# Minibinder mutations against a Thiotrichales DUF1840 protein

The target is a DUF1840 domain-containing protein from Thiotrichales.

Target sequence: MLVKFTSKSAASVSMFEKDAVRLMKLMGHSGTIPSAVRDKDVAEKLATLESALQGDLTDLVDDSAQSEDDEPPIPIDRRAYPLIELLRTAAATKENVSWDYASGAF

Starting binder: DLEEELKNAIALLKENADDEGERDIIKYHGEIMKELVKEIKKHETLAKEVREIFREIVEELKGGKKFSSAALSNVVNKFADFFQRQ

Predicted starting complex, target first:
């Protein structure tokens, strides 16, 4: 399923649920959907996420993002990039960030 | 056929990516778009709009214009925003 992240000023970001939960946990969140990060906490959560991705995940065999067919898996930091941009905008503007399932809305 | 047009557009975008990093971003957004298309094709107006976008991307790539991964990302975000409306 897809999860959609929203803030007031940033463009919305959609990603697969598995990736969203992993990134939520990397930033120190429980990974619960739906949920939110308060405006005053966004900068801290962003810093935590960036540190986790920079801290290298080579010790983990990350096959949860399994590639389709014979192509290699897409690294989690590249799958995270659109969310990082949303978080950066929300941190700079001090906005709440919320998320919920997108595929169930229609 | 919308799903065929999506596959063609994604293949051309991946072929025209500047490096492996950009190719990976295109691939990921392509997978997201595949999921969105399952809902898009149920809405005739949306299906027409998305089909026109993919056709334009294909035509410009055939004409030699270079696209970044941002073009596909923008399409994904635009469609996801529409479904979150109301």

All structures and outcomes here are computed predictions, with nothing measured in a laboratory.

## Glutamine 84 to aspartate

Gln84 lies in helix 4 of the starting binder, which cannot be placed reliably on the target. With aspartate, the binder is predicted to grip far better. Asp84 hydrogen-bonds to target Ser103, perhaps helping settle one orientation. This variant becomes the template, the best design so far and the basis for further mutations.

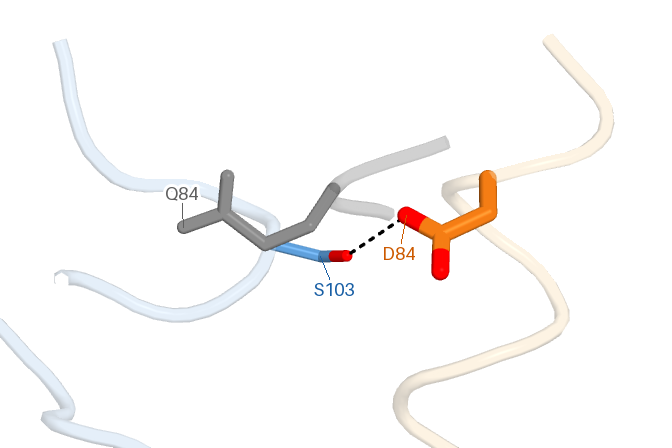
Glutamine 84 to aspartate beside target Ser103, with the old side chain gray, the new orange and target residues blue. Each close-up shows one of several predicted models, with close polar atoms joined by dashes; the description keeps to bonds found in a majority of the models.

## Serine 73 to asparagine

Ser73, in helix 4, grazes target Ala11, Ser12, Val13 and Pro82. The mutant is expected to bind much as the template does. Asn73 hydrogen-bonds to the backbone of target Ser12, possibly just repaying the cost of displacing water. The template stands.

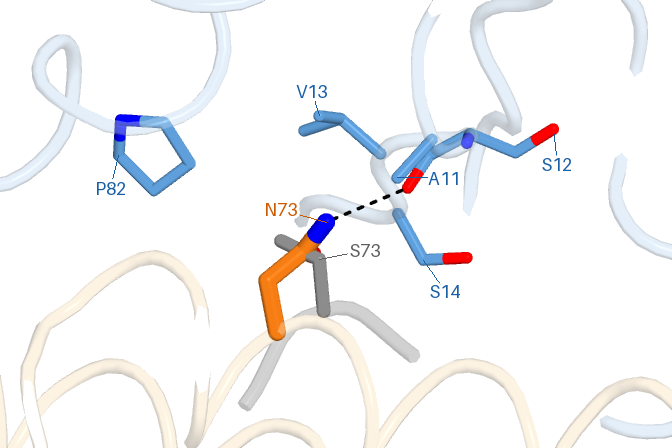
Serine 73 to asparagine near target Ala11, Ser12, Val13 and Pro82.

## Lysine 27 to arginine, phenylalanine 82 to valine

Lys27, in helix 2, touches target Ile74 and forms a salt bridge with Glu71; the binder's Phe82, in helix 4, makes no lasting contact. One would expect this variant to bind more tightly than the template.

Arg27 keeps lysine's contacts and hydrogen-bonds to the backbone of target Pro72. The binder's Ile32 gains target Ser14, while links to target Lys4 and Ser103 lapse. Arginine's extra donors may help, but neither mutation is tested alone. Both carry forward.

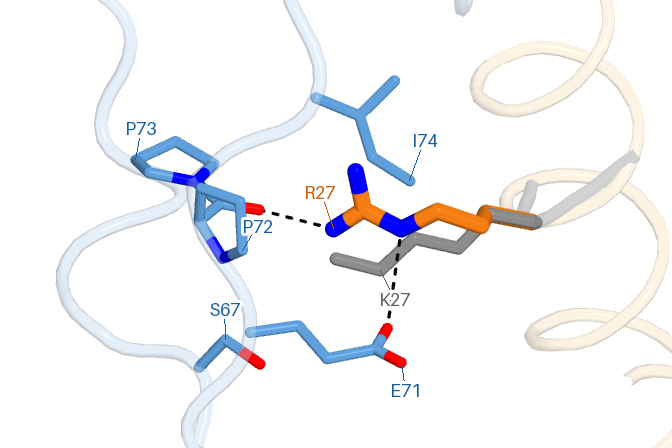
Lysine 27 to arginine near target Glu71, Pro72 and Ile74.

## Histidine 29 to leucine

His29, in helix 2, rests against target Pro82. Leucine is predicted to make the binder far less potent. It only brushes that proline, and helix 4 loses contacts with target Tyr81 and Glu85. Histidine's compact, polar ring may seat this region better, and it stays.

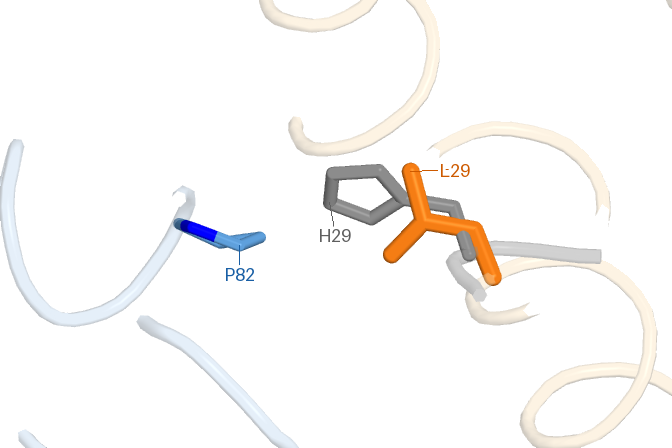
Histidine 29 to leucine beside target Pro82.

## Tyrosine 28 to aspartate

Tyr28, in helix 2, nestles among target Met15, Phe16, Asp19, Ile74 and Arg79, hydrogen-bonding to Asp19 and the Phe16 backbone. In this variant, the modelled interaction is greatly weakened, and no reliable placement remains. Aspartate probably leaves the site unfilled while bringing negative charge near target Asp19. Tyrosine stays.

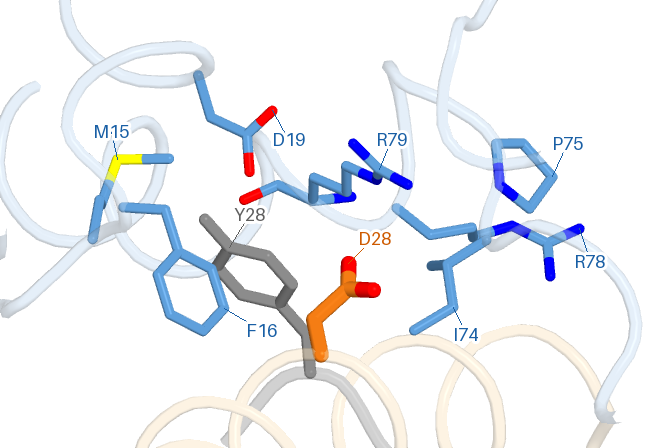
Tyrosine 28 to aspartate, overlaid on the template's pose, among target Met15, Phe16, Asp19, Ile74 and Arg79.

## Lysine 14 to methionine, histidine 29 to tryptophan

Lys14, in helix 1, forms a salt bridge with target Glu71, while His29 meets target Pro82. Predicted binding deteriorates sharply. Neither replacement holds a contact, and the binder's Arg27 and Ile32 also lose interactions. The missing charge, the oversized ring or both could be responsible. Neither mutation is kept.

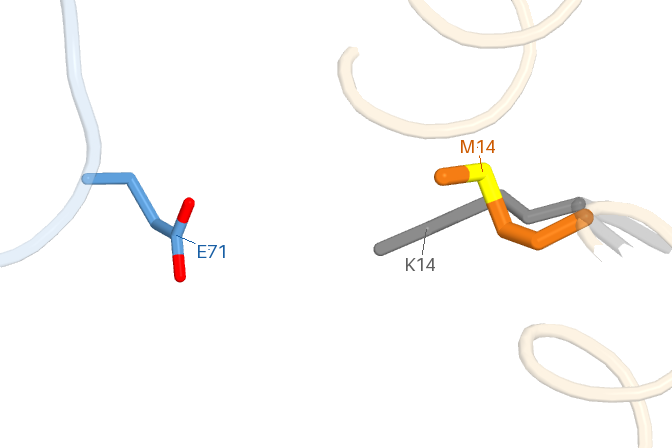
Lysine 14 to methionine beside target Glu71.

## Glutamate 31 to valine

Glu31, in helix 2, lies against target Phe16, near the like charge of target Glu71. With valine, the predicted grip is about the same. Val31 still touches that ring, suggesting the acid is dispensable. Contacts appear at target Ala105 and Phe106, while the binder's Ile32 loses target Ser14 and Met15. The template stands.

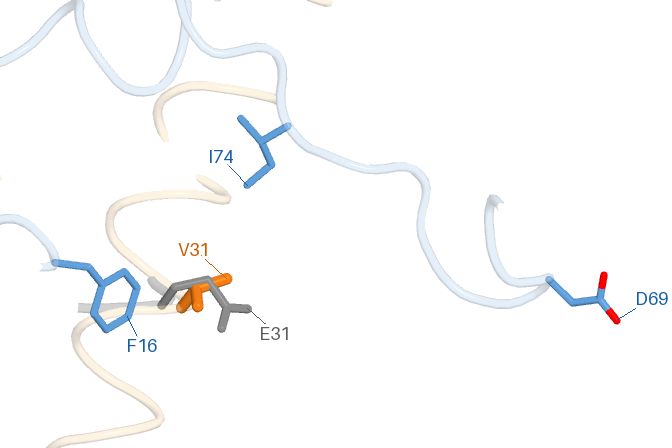
Glutamate 31 to valine near target Phe16, Asp69 and Ile74.

## Glycine 21 to glutamine, arginine 27 to tyrosine

In helix 2, Gly21 skims target Arg78, and Arg27 engages target Glu71, Pro72 and Ile74. The mutant is expected to bind about as avidly as the template. Gln21 reaches target Tyr81, and Tyr27 lies against target Pro72 and Ile74 without arginine's polar bonds. New packing may offset those losses. Neither mutation carries forward.

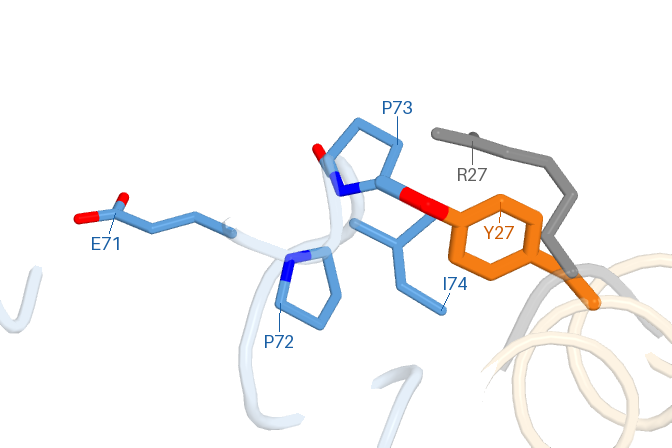
Arginine 27 to tyrosine near target Glu71, Pro72 and Ile74.

## Arginine 27 to tyrosine, lysine 34 to glutamate

Arg27 again starts beside target Glu71, Pro72 and Ile74; Lys34, along the same binder helix, has no persistent partner. One would expect this variant to bind far more weakly.

Tyr27 hydrogen-bonds to target Glu71, which loses its salt bridges to binder positions 14 and 27. Since tyrosine is tolerated alongside Gln21, either glutamine compensates there or Glu34 hurts here, perhaps by repelling the target's acidic loop. The template stands.

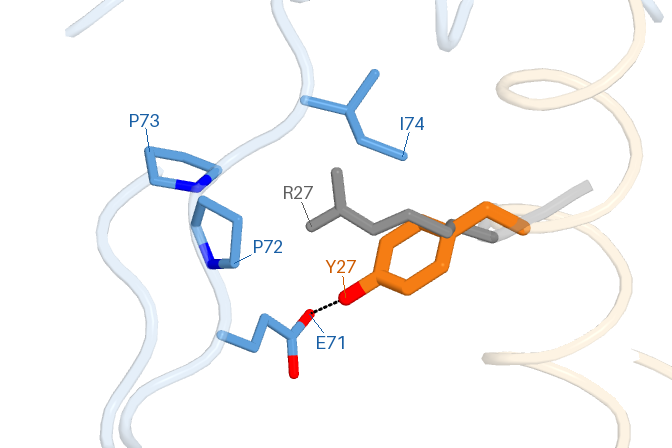
Arginine 27 to tyrosine beside target Glu71 through Ile74.

## Serine 69 to arginine, phenylalanine 83 to asparagine

In helix 4, Ser69 touches target Tyr81 and hydrogen-bonds to target Glu85, while Phe83 covers target Gly104. These mutations are predicted to make the binder much less potent. Arg69 keeps the tyrosine contact, but hydrogen bonds to target Glu85 vanish, and Asn83 makes only glancing contact. Crowding or lost hydrophobic surface could explain this. Both are dropped.

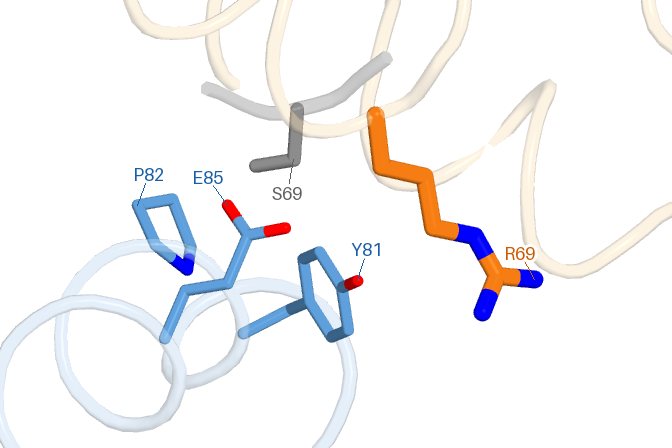
Serine 69 to arginine near target Tyr81, Pro82 and Glu85.

## Leucine 36 to lysine

Leu36, in helix 2, meets target Leu2. In this variant, the computed interaction is severely weakened. Lys36 retains that contact and hydrogen-bonds to target Ser14, but helix 4 loses interactions with target Ser12, Tyr81 and Glu85. Placing a charge in a greasy patch probably costs more than the new bond returns. Leucine stays.

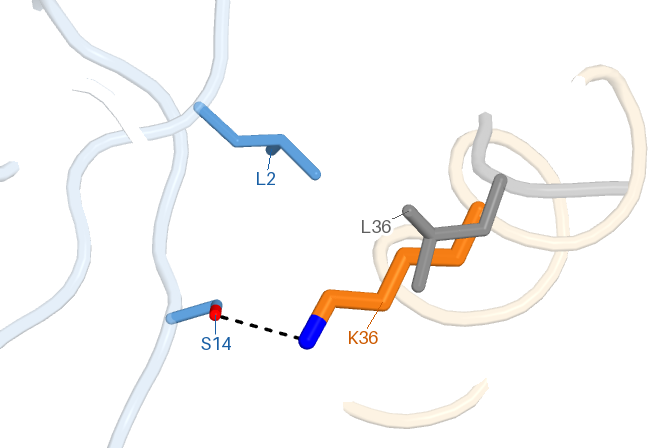
Leucine 36 to lysine near target Leu2 and Ser14.

## Serine 73 to tyrosine, asparagine 77 to threonine

In helix 4, Ser73 sits loosely by target Ser12 and Pro82, and Asn77 hydrogen-bonds to the backbone of that target serine. Predicted binding falls steeply. Thr77 preserves the bond and Tyr73 reaches target Tyr81 and Pro82, but the binder's Ile32 and Ser69 lose contacts. The bulky ring may wedge the surfaces apart, though threonine could contribute. Neither is kept.

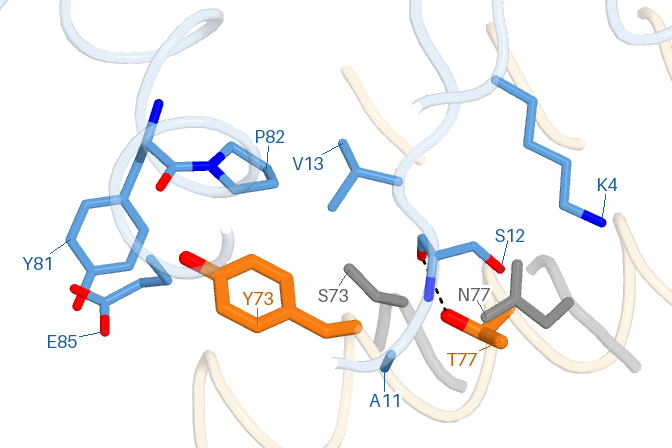
Serine 73 to tyrosine and asparagine 77 to threonine near target Ser12, Tyr81 and Pro82.

## Glutamate 39 to aspartate, asparagine 74 to tryptophan

Glu39, in helix 2, contacts target Phe106; Asn74, in helix 4, grazes target Ala11. With these mutations, the binder is predicted to grip far worse. Asp39 shifts to target Ala105, Trp74 finds no stable partner, and a hydrogen bond to target Glu85 disappears. These modest changes do not explain so large a loss. The template stands.

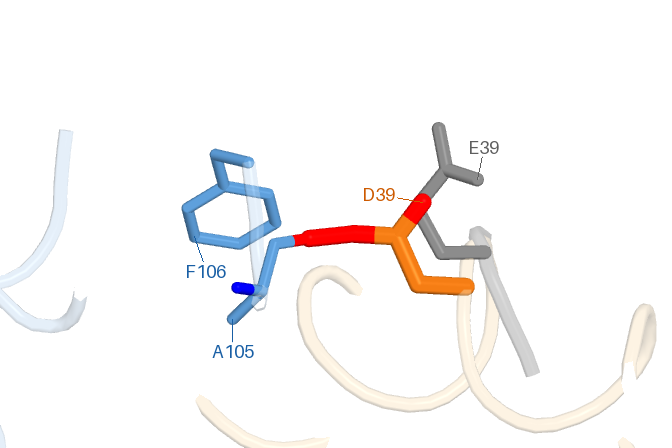
Glutamate 39 to aspartate near target Ala105 and Phe106.

## Serine 73 to asparagine, aspartate 84 to alanine

Ser73 lightly touches the region around target Ser12, and Asp84 now only skims target Ser103. The mutant is expected to bind more avidly than the template.

Asn73 again hydrogen-bonds to the backbone of target Ser12, while Ala84 remains marginal. Asparagine alone is neutral on an earlier template, so the gain may reflect helix-favoring alanine, the pairing or the changed background. Both carry forward.

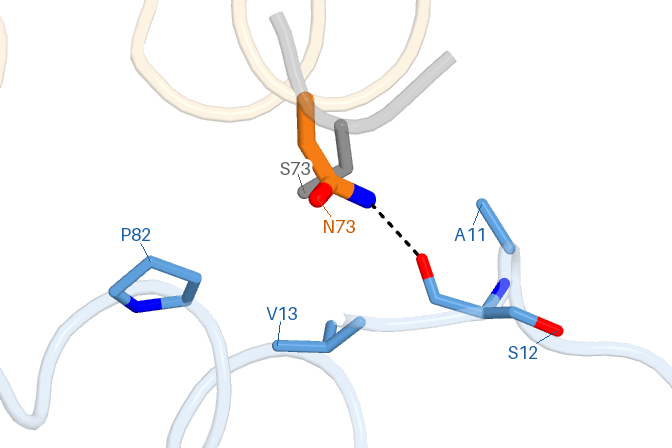
Serine 73 to asparagine beside target Ala11, Ser12, Val13 and Pro82.

## Aspartate 24 to glutamate, glutamate 31 to tyrosine

In helix 2, Asp24 forms a salt bridge with target Arg78, and Glu31 touches target Phe16. One would expect this variant to bind much more weakly. Yet both interactions survive, Glu24 adds target Pro75, and Tyr31 reaches target Gln66, Glu68, Glu71 and Ile74. The binder's Ile32 loses target Met15, but the contacts offer no clear explanation. Both mutations are dropped.

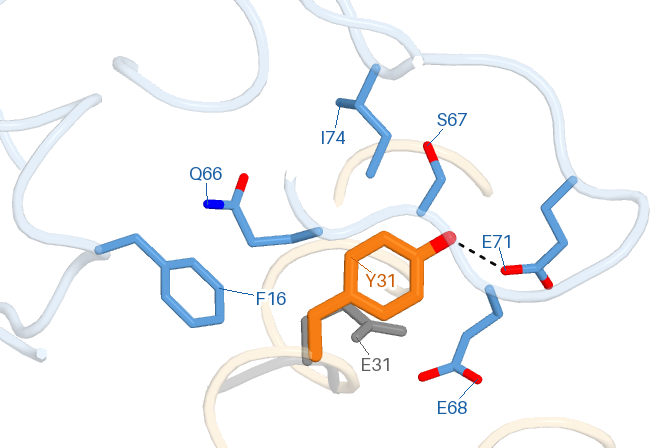
Glutamate 31 to tyrosine near target Phe16, Gln66, Glu68, Glu71 and Ile74.

## Isoleucine 32 to valine, phenylalanine 83 to leucine

Ile32, in helix 2, covers target Leu2, Ser14, Met15 and Phe16; the binder's Phe83 now meets target Ser103, Gly104 and Phe106. These mutations are predicted to make the binder more potent.

Val32 keeps all but target Met15, Leu83 retains only target Phe106, and Ser69 loses its hydrogen bond to target Glu85. Smaller hydrophobic side chains may fit more comfortably, although their separate effects are unknown. Both join the template.

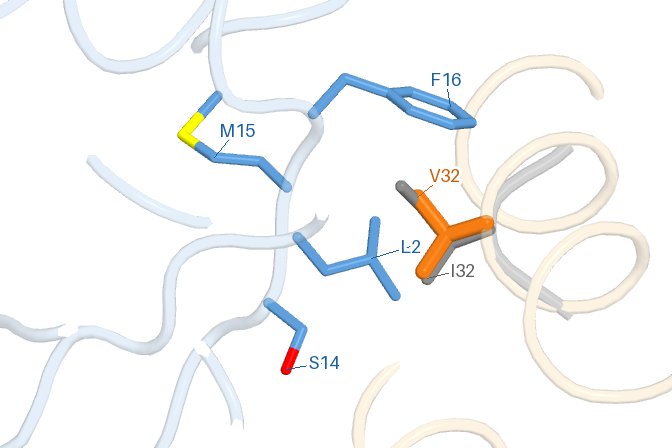
Isoleucine 32 to valine against target Leu2, Ser14, Met15 and Phe16.

## Glutamate 31 to valine, glutamate 39 to phenylalanine

Glu31 rests on target Phe16, while Glu39 now just brushes target Ala105. In this variant, the predicted interaction is essentially preserved. Val31 keeps its neighbor, Phe39 meets target Phe106, and the binder's Lys34 pairs with target Glu68. These additions may be too peripheral to matter. The template stands.

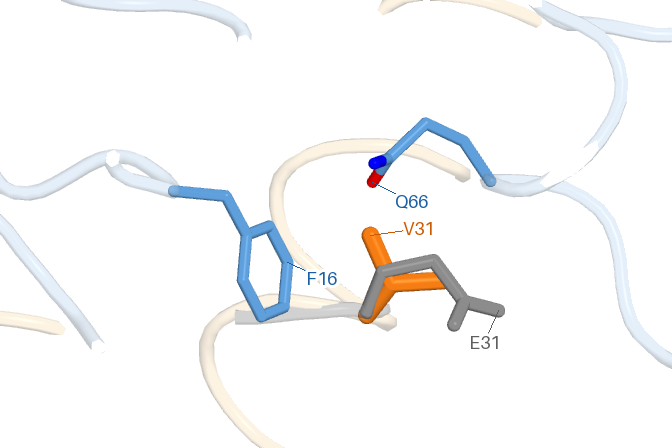
Glutamate 31 to valine near target Phe16 and Gln66.

## Glutamate 35 to glutamine, leucine 36 to isoleucine

In helix 2, Glu35 touches target Leu2 and Phe16, while Leu36 spans target Leu2 and Phe106. Predicted binding holds roughly steady. Gln35 keeps both partners, and Ile36 keeps only target Leu2. Similar size and retained hydrophobicity probably suffice. Neither mutation is adopted.

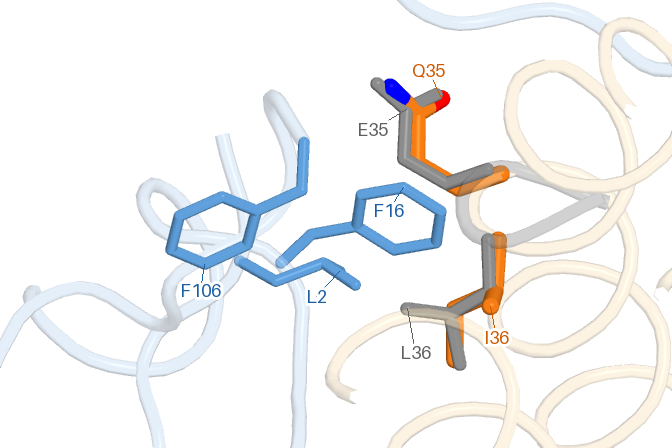
Glutamate 35 to glutamine and leucine 36 to isoleucine near target Leu2, Phe16 and Phe106.

## The resulting design

The best design carries Arg27, Val32, Asn73, Val82, Leu83 and Ala84. It has a confidently modelled interface and is predicted to bind far better than the starting binder.

Final binder: DLEEELKNAIALLKENADDEGERDIIRYHGEVMKELVKEIKKHETLAKEVREIFREIVEELKGGKKFSSAALNNVVNKFADVLARQ

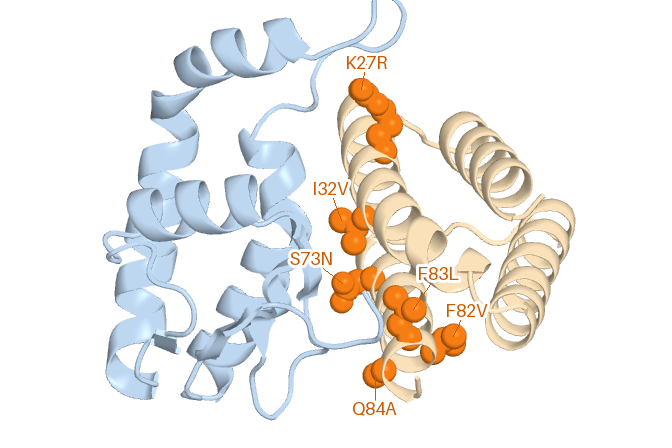
The final complex, with the target pale blue, the binder pale orange and side chains that differ from the start as orange spheres.

## What the predictions favor

The predictions favor a helix 2 anchored by Tyr28, whose ring and hydroxyl suit the site around target Phe16 and Asp19. Histidine at 29 suits target Pro82, and modest aliphatic residues at 32 and 36 cover the patch around target Leu2. Complementary charges flank these contacts: Asp24 faces target Arg78, while Lys14 and Arg27 face the target loop bearing Glu71. Position 31 tolerates valine, and 35 glutamine.

On helix 4, they favor a small Ser69 beside target Tyr81, asparagines at 73 and 77 bonding to the backbone of target Ser12, and hydrophobic Leu83 against target Phe106.

They disfavor aspartate at 28, leucine at 29 and lysine at 36. Paired mutations also suggest avoiding bulky residues at 29, 31, 69, 73 and 74, and an acid at 34, though none of those effects is isolated. Extra contacts alone do not reliably improve predicted binding.